Researcher: The target is an XRE family transcriptional regulator: MTDPDDRFGMPDSAFKSARESHGLNSPVFRAGMYVPSRHEVATLSAAKLLPIVVDWMWESPSELIPNNDQISQLRAILLSRPDAAAPEVRELIVACEDYLKV

The starting minibinder is: NLSPSEEVEKGKRLMNLYGYANPLAISIRLFEQRLEREGEDPEVREAIRILKAKLRSVLEEIERVKAQ

The predicted pose of the binder on its target:
């Protein structure tokens, strides 16, 4: 069921709405329009992945803010990575856990 | 002067900004430590550059919000 190119089930309409509302003109959020795919979370190096995930978690426009189910799925993929023990990946896992507690 | 509801929104904004700044600062330190242990890596160096720019922007926004 889980398509590796899937972006955690984020609907195309959410991207369209965010682009119409924020993506062209928001000085704080201009770069925060990207939601990673499941494949990207599983396979990108930690150096490439960390800026993407941090932007999604904290810099996304309201239409693209991840819900708890999406962050739970993100955490599960991070835990399954071959480098899950690396400090940089552990930091992302901890960030997911902290996000889910609030 | 801010109304009570505006003070609540200011506080929520600051909490979000600190929540953003903390993982940025930690991740920069971790990547810098990785360069020290494992040597030059252009991808890691680029990640540090990106994260430092984001952290600077967040810290500047924190100061702007605090001055409201």
């Amino acid at each position: 069921m889980t398509d590796p190119d899937d972006r955690f089930g984020m609907p195309d309409s959410a991207f369209k709405s965010a682009r119409e509302s924020h993506g062209l003109n928001s000085p704080v959020f201009r770069a925060g329009m990207y939601v990673p795919s499941r494949h990207e979370v599983a396979t990108l190096s930690a150096a490439k992945l960390l800026p993407i995930v941090v932007d999604w978690m904290w810099e996304s426009p309201s239409e693209l803010i991840p819900n708890n189910d999406q962050i739970s799925q993100l955490r599960a993929i991070l835990l399954s990575r071959p480098d899950a023990a690396a400090p940089e990946v552990r930091e992302l896992i901890v960030a997911c856990e902290d996000y889910l507690k609030v | 002067n801010l109304s009570p509801s505006e003070e609540v929104e200011k506080g929520k904004r600051l909490m979000n900004l600190y929540g953003y700044a903390n993982p940025l600062a930690i991740s920069i330190r971790l990547f810098e430590q990785r360069l020290e242990r494992e040597g030059e890596d252009p991808e890691v160096r680029e990640a540090i550059r990106i994260l430092k720019a984001k952290l600077r922007s967040v810290l500047e926004e924190i100061e702007r919000v605090k001055a409201q």

Modeller: All structures and binding outcomes here are computed predictions, not measurements.

Researcher: Which binds more tightly, F31Y+R34D or the starting design, our current lead?

Modeller: The lead is predicted to, by far. Binder F31, in helix 1, rests against target A46, A47, L50 and E88, while binder R34 grazes E88. The variant has no reliable pose. A hydroxyl in a largely nonpolar patch or a negative charge near E88 could be responsible.

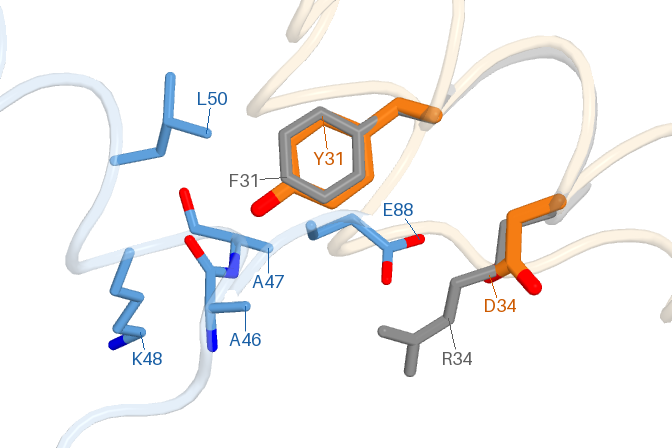
F31Y+R34D is overlaid on the earlier pose near target A46, A47, L50 and E88, with old side chains gray, new ones orange and target residues blue. These views use one predicted model apiece and draw its polar contacts as dashes; only those that persist from model to model count as bonds in the text.

Researcher: Does E43Q improve binding?

Modeller: No, predicted binding declines. Binder E43, in helix 2, hydrogen-bonds to target S45, touches target A47 and forms a salt bridge with K48. Glutamine keeps the size but drops the charge, which may explain why its pose is uncertain.

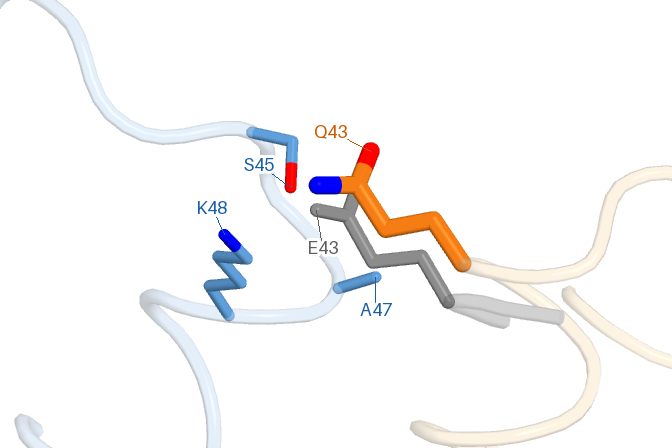
E43Q is shown with target S45, A47 and K48.

Researcher: Does R34E retain less affinity than the lead?

Modeller: Yes, far less is predicted, and no clear pose emerges. Binder R34 only brushes target E88, but reversing its charge plausibly turns attraction into repulsion. Charge might likewise account for the earlier variant containing R34D.

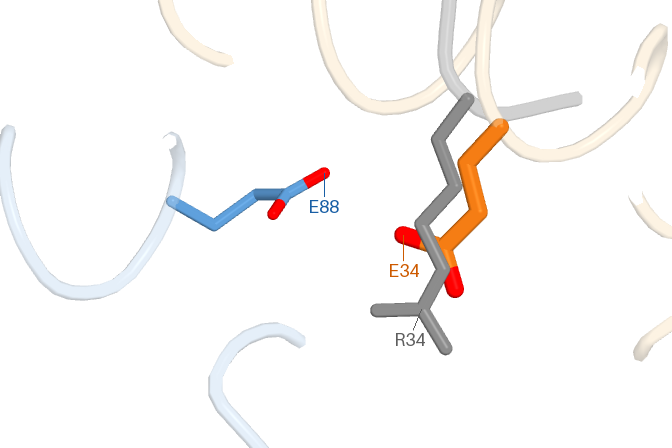
R34E is shown with target E88.

Researcher: Would R34Q+A47L hurt binding?

Modeller: Yes, it is predicted to hurt badly, leaving the binder's placement unresolved. Binder A47, in helix 2, meets the target's own A47, where leucine may not fit. Glutamine also removes the positive charge near target E88, so neither swap can be singled out.

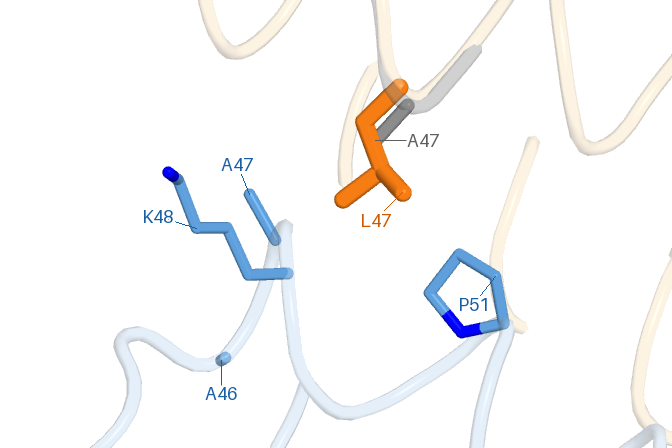
A47L is overlaid on the earlier pose beside target A46, A47, K48 and P51.

Researcher: Is V8I bad news for binding?

Modeller: It is predicted to be neither good nor bad. Neither valine nor isoleucine at this helix 1 position makes steady contact with the target. Binder L17 picks up target F29 without evident benefit, and the starting design stays the lead.

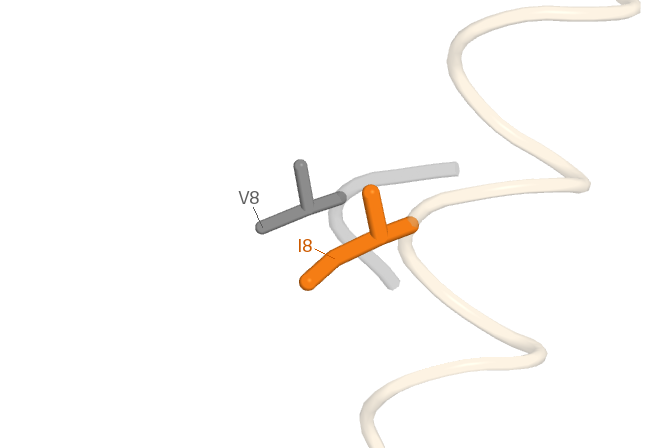
V8I is shown with no target residue close enough to draw.

Researcher: Between L30Y and the lead, which binds more tightly?

Modeller: The lead, by a wide predicted margin. Binder L30 lies against target P87 and E88, at the start of a helix. Tyrosine yields no dependable pose, perhaps because its long, rigid ring cannot fit where leucine does.

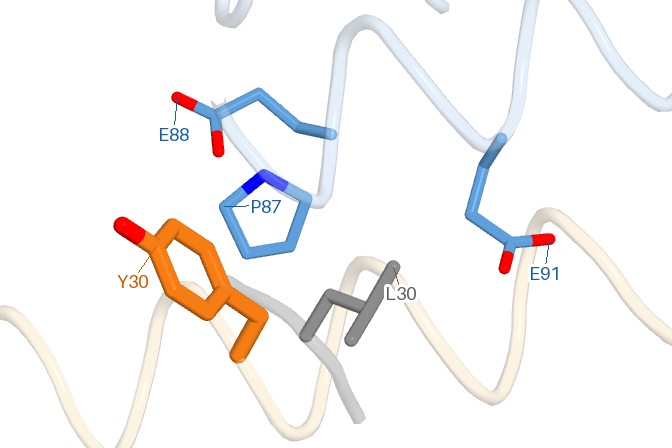
L30Y is shown with target P87, E88 and E91.

Researcher: Is binding improved with L51R?

Modeller: No, modelled binding falls sharply. Binder L51, in helix 2, covers target L50 and P51. Arginine would bring a charge onto that greasy surface, a likely reason the variant finds no convincing pose.

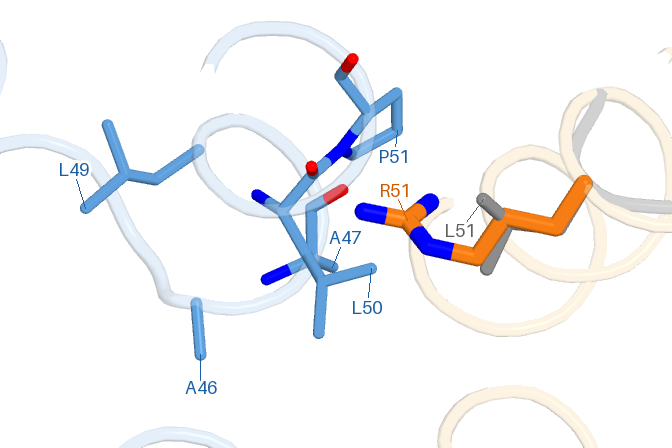
L51R is overlaid on the earlier pose near target L50 and P51.

Researcher: Does E43A hold less affinity?

Modeller: Yes, much less is expected, and its pose is undetermined. Alanine can supply neither the hydrogen bond to target S45 nor the salt bridge to K48. It fares worse than glutamine, suggesting that reach and polarity matter alongside charge.

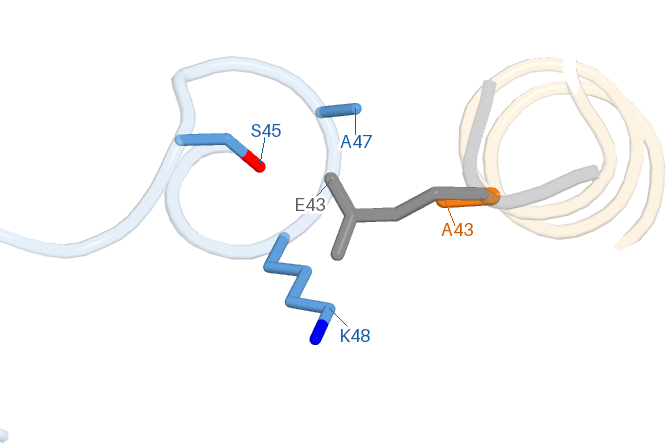
E43A is shown with target S45, A47 and K48.

Researcher: Would I26Q+I50M weaken binding?

Modeller: Yes, it is predicted to. Binder I26 leans on target E91, and binder I50 on target P51. Replacing these branched, nonpolar residues with more flexible ones may loosen the fit, but without a trustworthy pose or single swaps, the cause stays open.

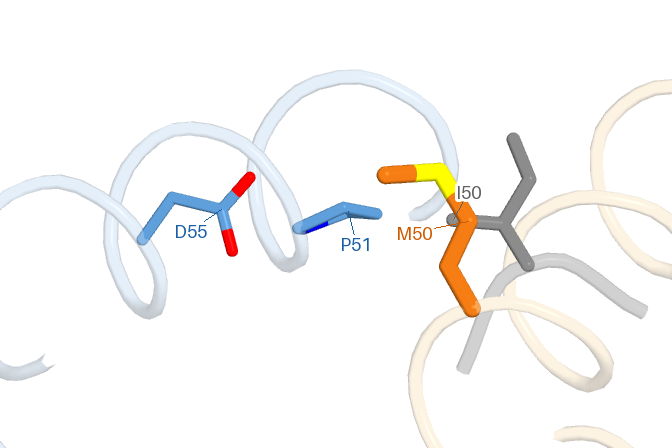
I50M is shown with target P51 and D55.

Researcher: Is N16M+E43I bad for binding?

Modeller: Yes, very bad in the prediction, with no settled pose. Binder N16, in helix 1, touches target W58. Isoleucine at 43 cannot bond with target S45 or K48, which could suffice given the alanine result, so methionine's effect is unknown.

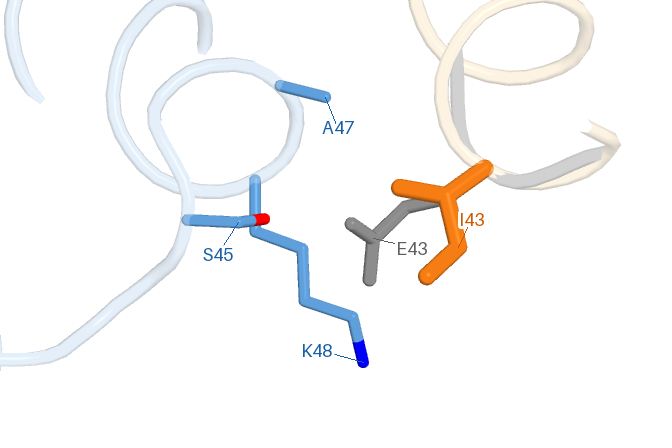
E43I is overlaid on the earlier pose beside target S45, A47 and K48.

Researcher: Which binds more tightly, Y20N or the lead?

Modeller: The lead is predicted to. Binder Y20 spreads its ring across target V54, W58 and E59 and hydrogen-bonds to D55. Asparagine is probably too short to cover that surface, and its pose is unreliable.

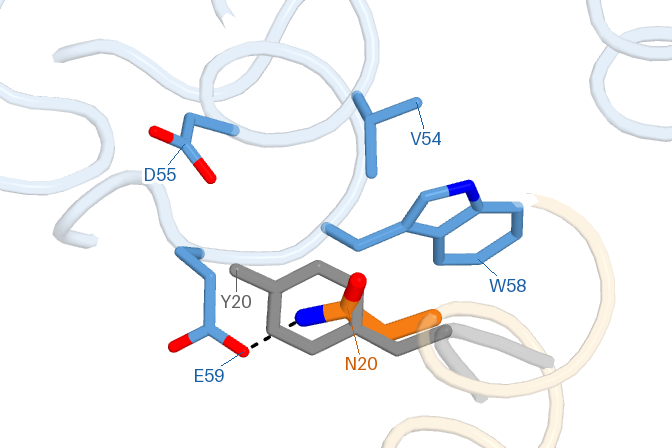
Y20N is shown with target V54, D55, W58 and E59.

Researcher: Does P23W improve binding?

Modeller: Yes, predicted binding improves, making this the current lead. Binder P23, in helix 1, only skims target W58 and E91. Tryptophan nestles against target L50, V54, E91, L92 and A95 and hydrogen-bonds to E91, including its backbone. It seems to fill a largely hydrophobic hollow between target helices. Meanwhile, binder Y20 switches its hydrogen bond from target D55 to E59, binder L24 leaves target V54, and binder E43 leaves target A47.

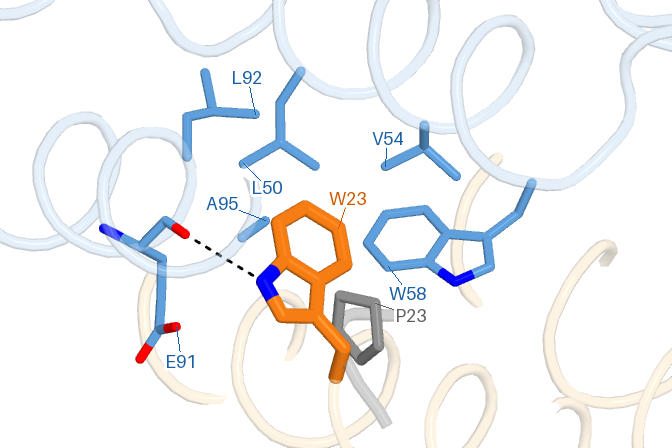
P23W is shown with target L50, V54, W58, E91, L92 and A95.

Researcher: On that lead, does R37Y+L51W retain less affinity?

Modeller: Yes, far less is predicted, and the binder cannot be placed with confidence. In the lead, binder R37 grazes target E88 and binder L51 touches target L50. Tryptophan may crowd that spot, or losing a positive charge near E88 may be costly.

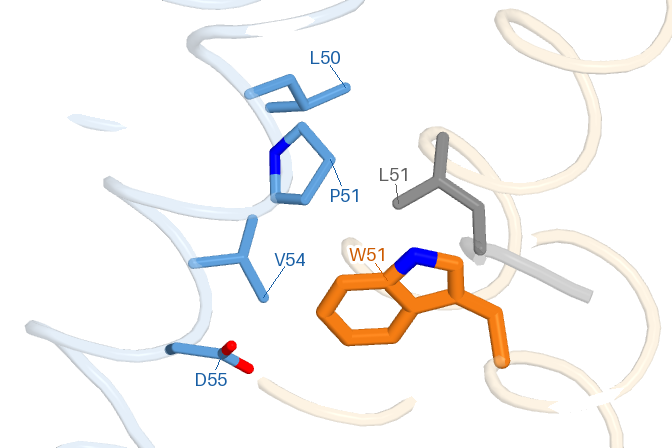
L51W is shown with target L50, P51, V54 and D55.

Researcher: Would Y20M+R34Y hurt binding?

Modeller: Yes, severely, according to the prediction, which offers no firm pose. Methionine lacks the ring that meets target V54 and W58 and the hydroxyl that can bond to E59. Tyrosine at 34 removes the charge near target E88. Either could contribute.

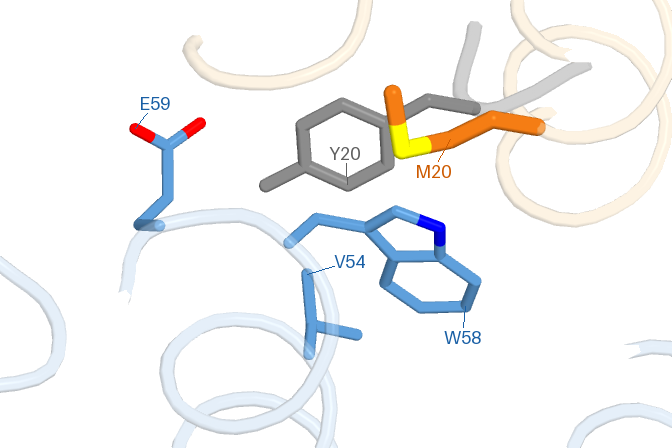
Y20M is shown with target V54, W58 and E59.

Researcher: Is N16H bad news?

Modeller: No, it is predicted to be good news, and joins W23 in the current lead. With W23 present, binder N16 has no steady target contact. Histidine rests against target W58 and hydrogen-bonds to its backbone, so a ring with polar atoms appears to suit this spot.

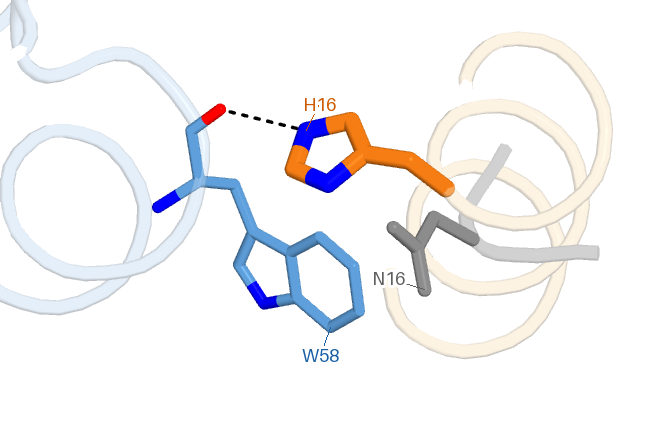
N16H is shown with target W58.

Researcher: Compare N22D+W23F with the lead: which binds more tightly?

Modeller: The variant, by a large predicted margin, so both swaps carry forward. Binder F23 meets the same target residues as tryptophan: L50, V54, E91, L92 and A95. Binder position 22 has no steady contact before or after. Binder K54 gains target P51, while binder S27 loses target L50. The smaller ring might fit better, or aspartate might stabilize the binder's helix, but the contacts don't explain a gain this large.

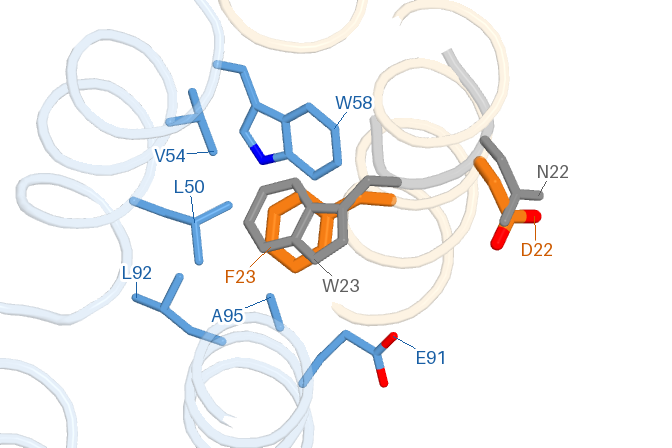
N22D+W23F is shown with target L50, V54, W58, E91, L92 and A95.

Researcher: Does I50F improve binding?

Modeller: No, binding is expected to decline. Phenylalanine still touches target P51, and binder K54 gains a salt bridge to target E59. However, binder H16 loses its hydrogen bond to target W58, binder L30 loses target E88, and binder F31 loses target A46. The bulkier ring may nudge the whole binder out of position.

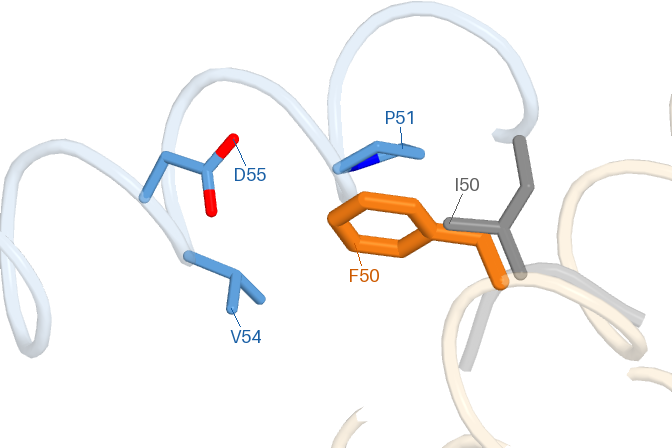
I50F is shown with target P51, V54 and D55.

Researcher: Does F31W+L51I retain less affinity?

Modeller: No, predicted affinity is about the same, so the lead stays. Binder W31 keeps target A46, A47, L50 and E88, and binder I51 keeps target L50. Binder S27, R34 and K54 gain contacts with target E91, E88 and E59, respectively, while binder F23 loses target L50 and binder K54 loses P51. These shifts may cancel out.

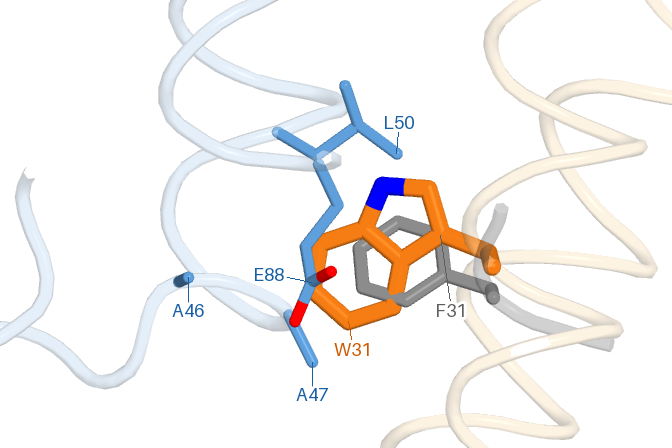
F31W is shown with target A46, A47, L50 and E88.

Researcher: Which design is best overall?

Modeller: The one carrying N16H+N22D+P23F, with a confidently modelled interface and far better predicted binding than the start: NLSPSEEVEKGKRLMHLYGYADFLAISIRLFEQRLEREGEDPEVREAIRILKAKLRSVLEEIERVKAQ

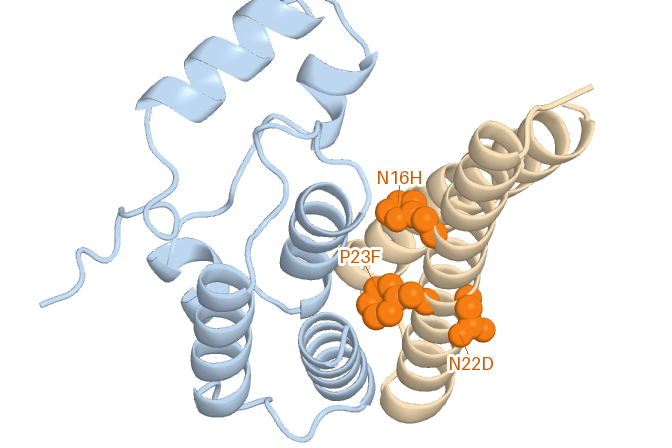
The final complex shows the target in pale blue, the binder in pale orange and the side chains changed from the start as orange spheres.

Researcher: What does this target want from a binder?

Modeller: The predictions favor an aromatic ring at binder position 23, set among target L50, V54, L92 and A95, with phenylalanine alongside D22 doing best. They also favor binder H16 and Y20 around target W58, where rings provide both surface contact and hydrogen bonds.

Nonpolar binder residues carry much of the rest: I26 and L30 along target P87, E88 and E91, and F31, A47, I50 and L51 over target A46, A47, L50 and P51. W31 and I51 are tolerated together. Complementary charges complete the final interface, with binder R34 at target E88, binder K54 at target D55, and binder E43 by target S45 and K48.

The predictions argue against removing the charge at binder position 43, reversing it at 34 or introducing one at 51, and against shrinking Y20 or putting bulky rings at 30 or 50.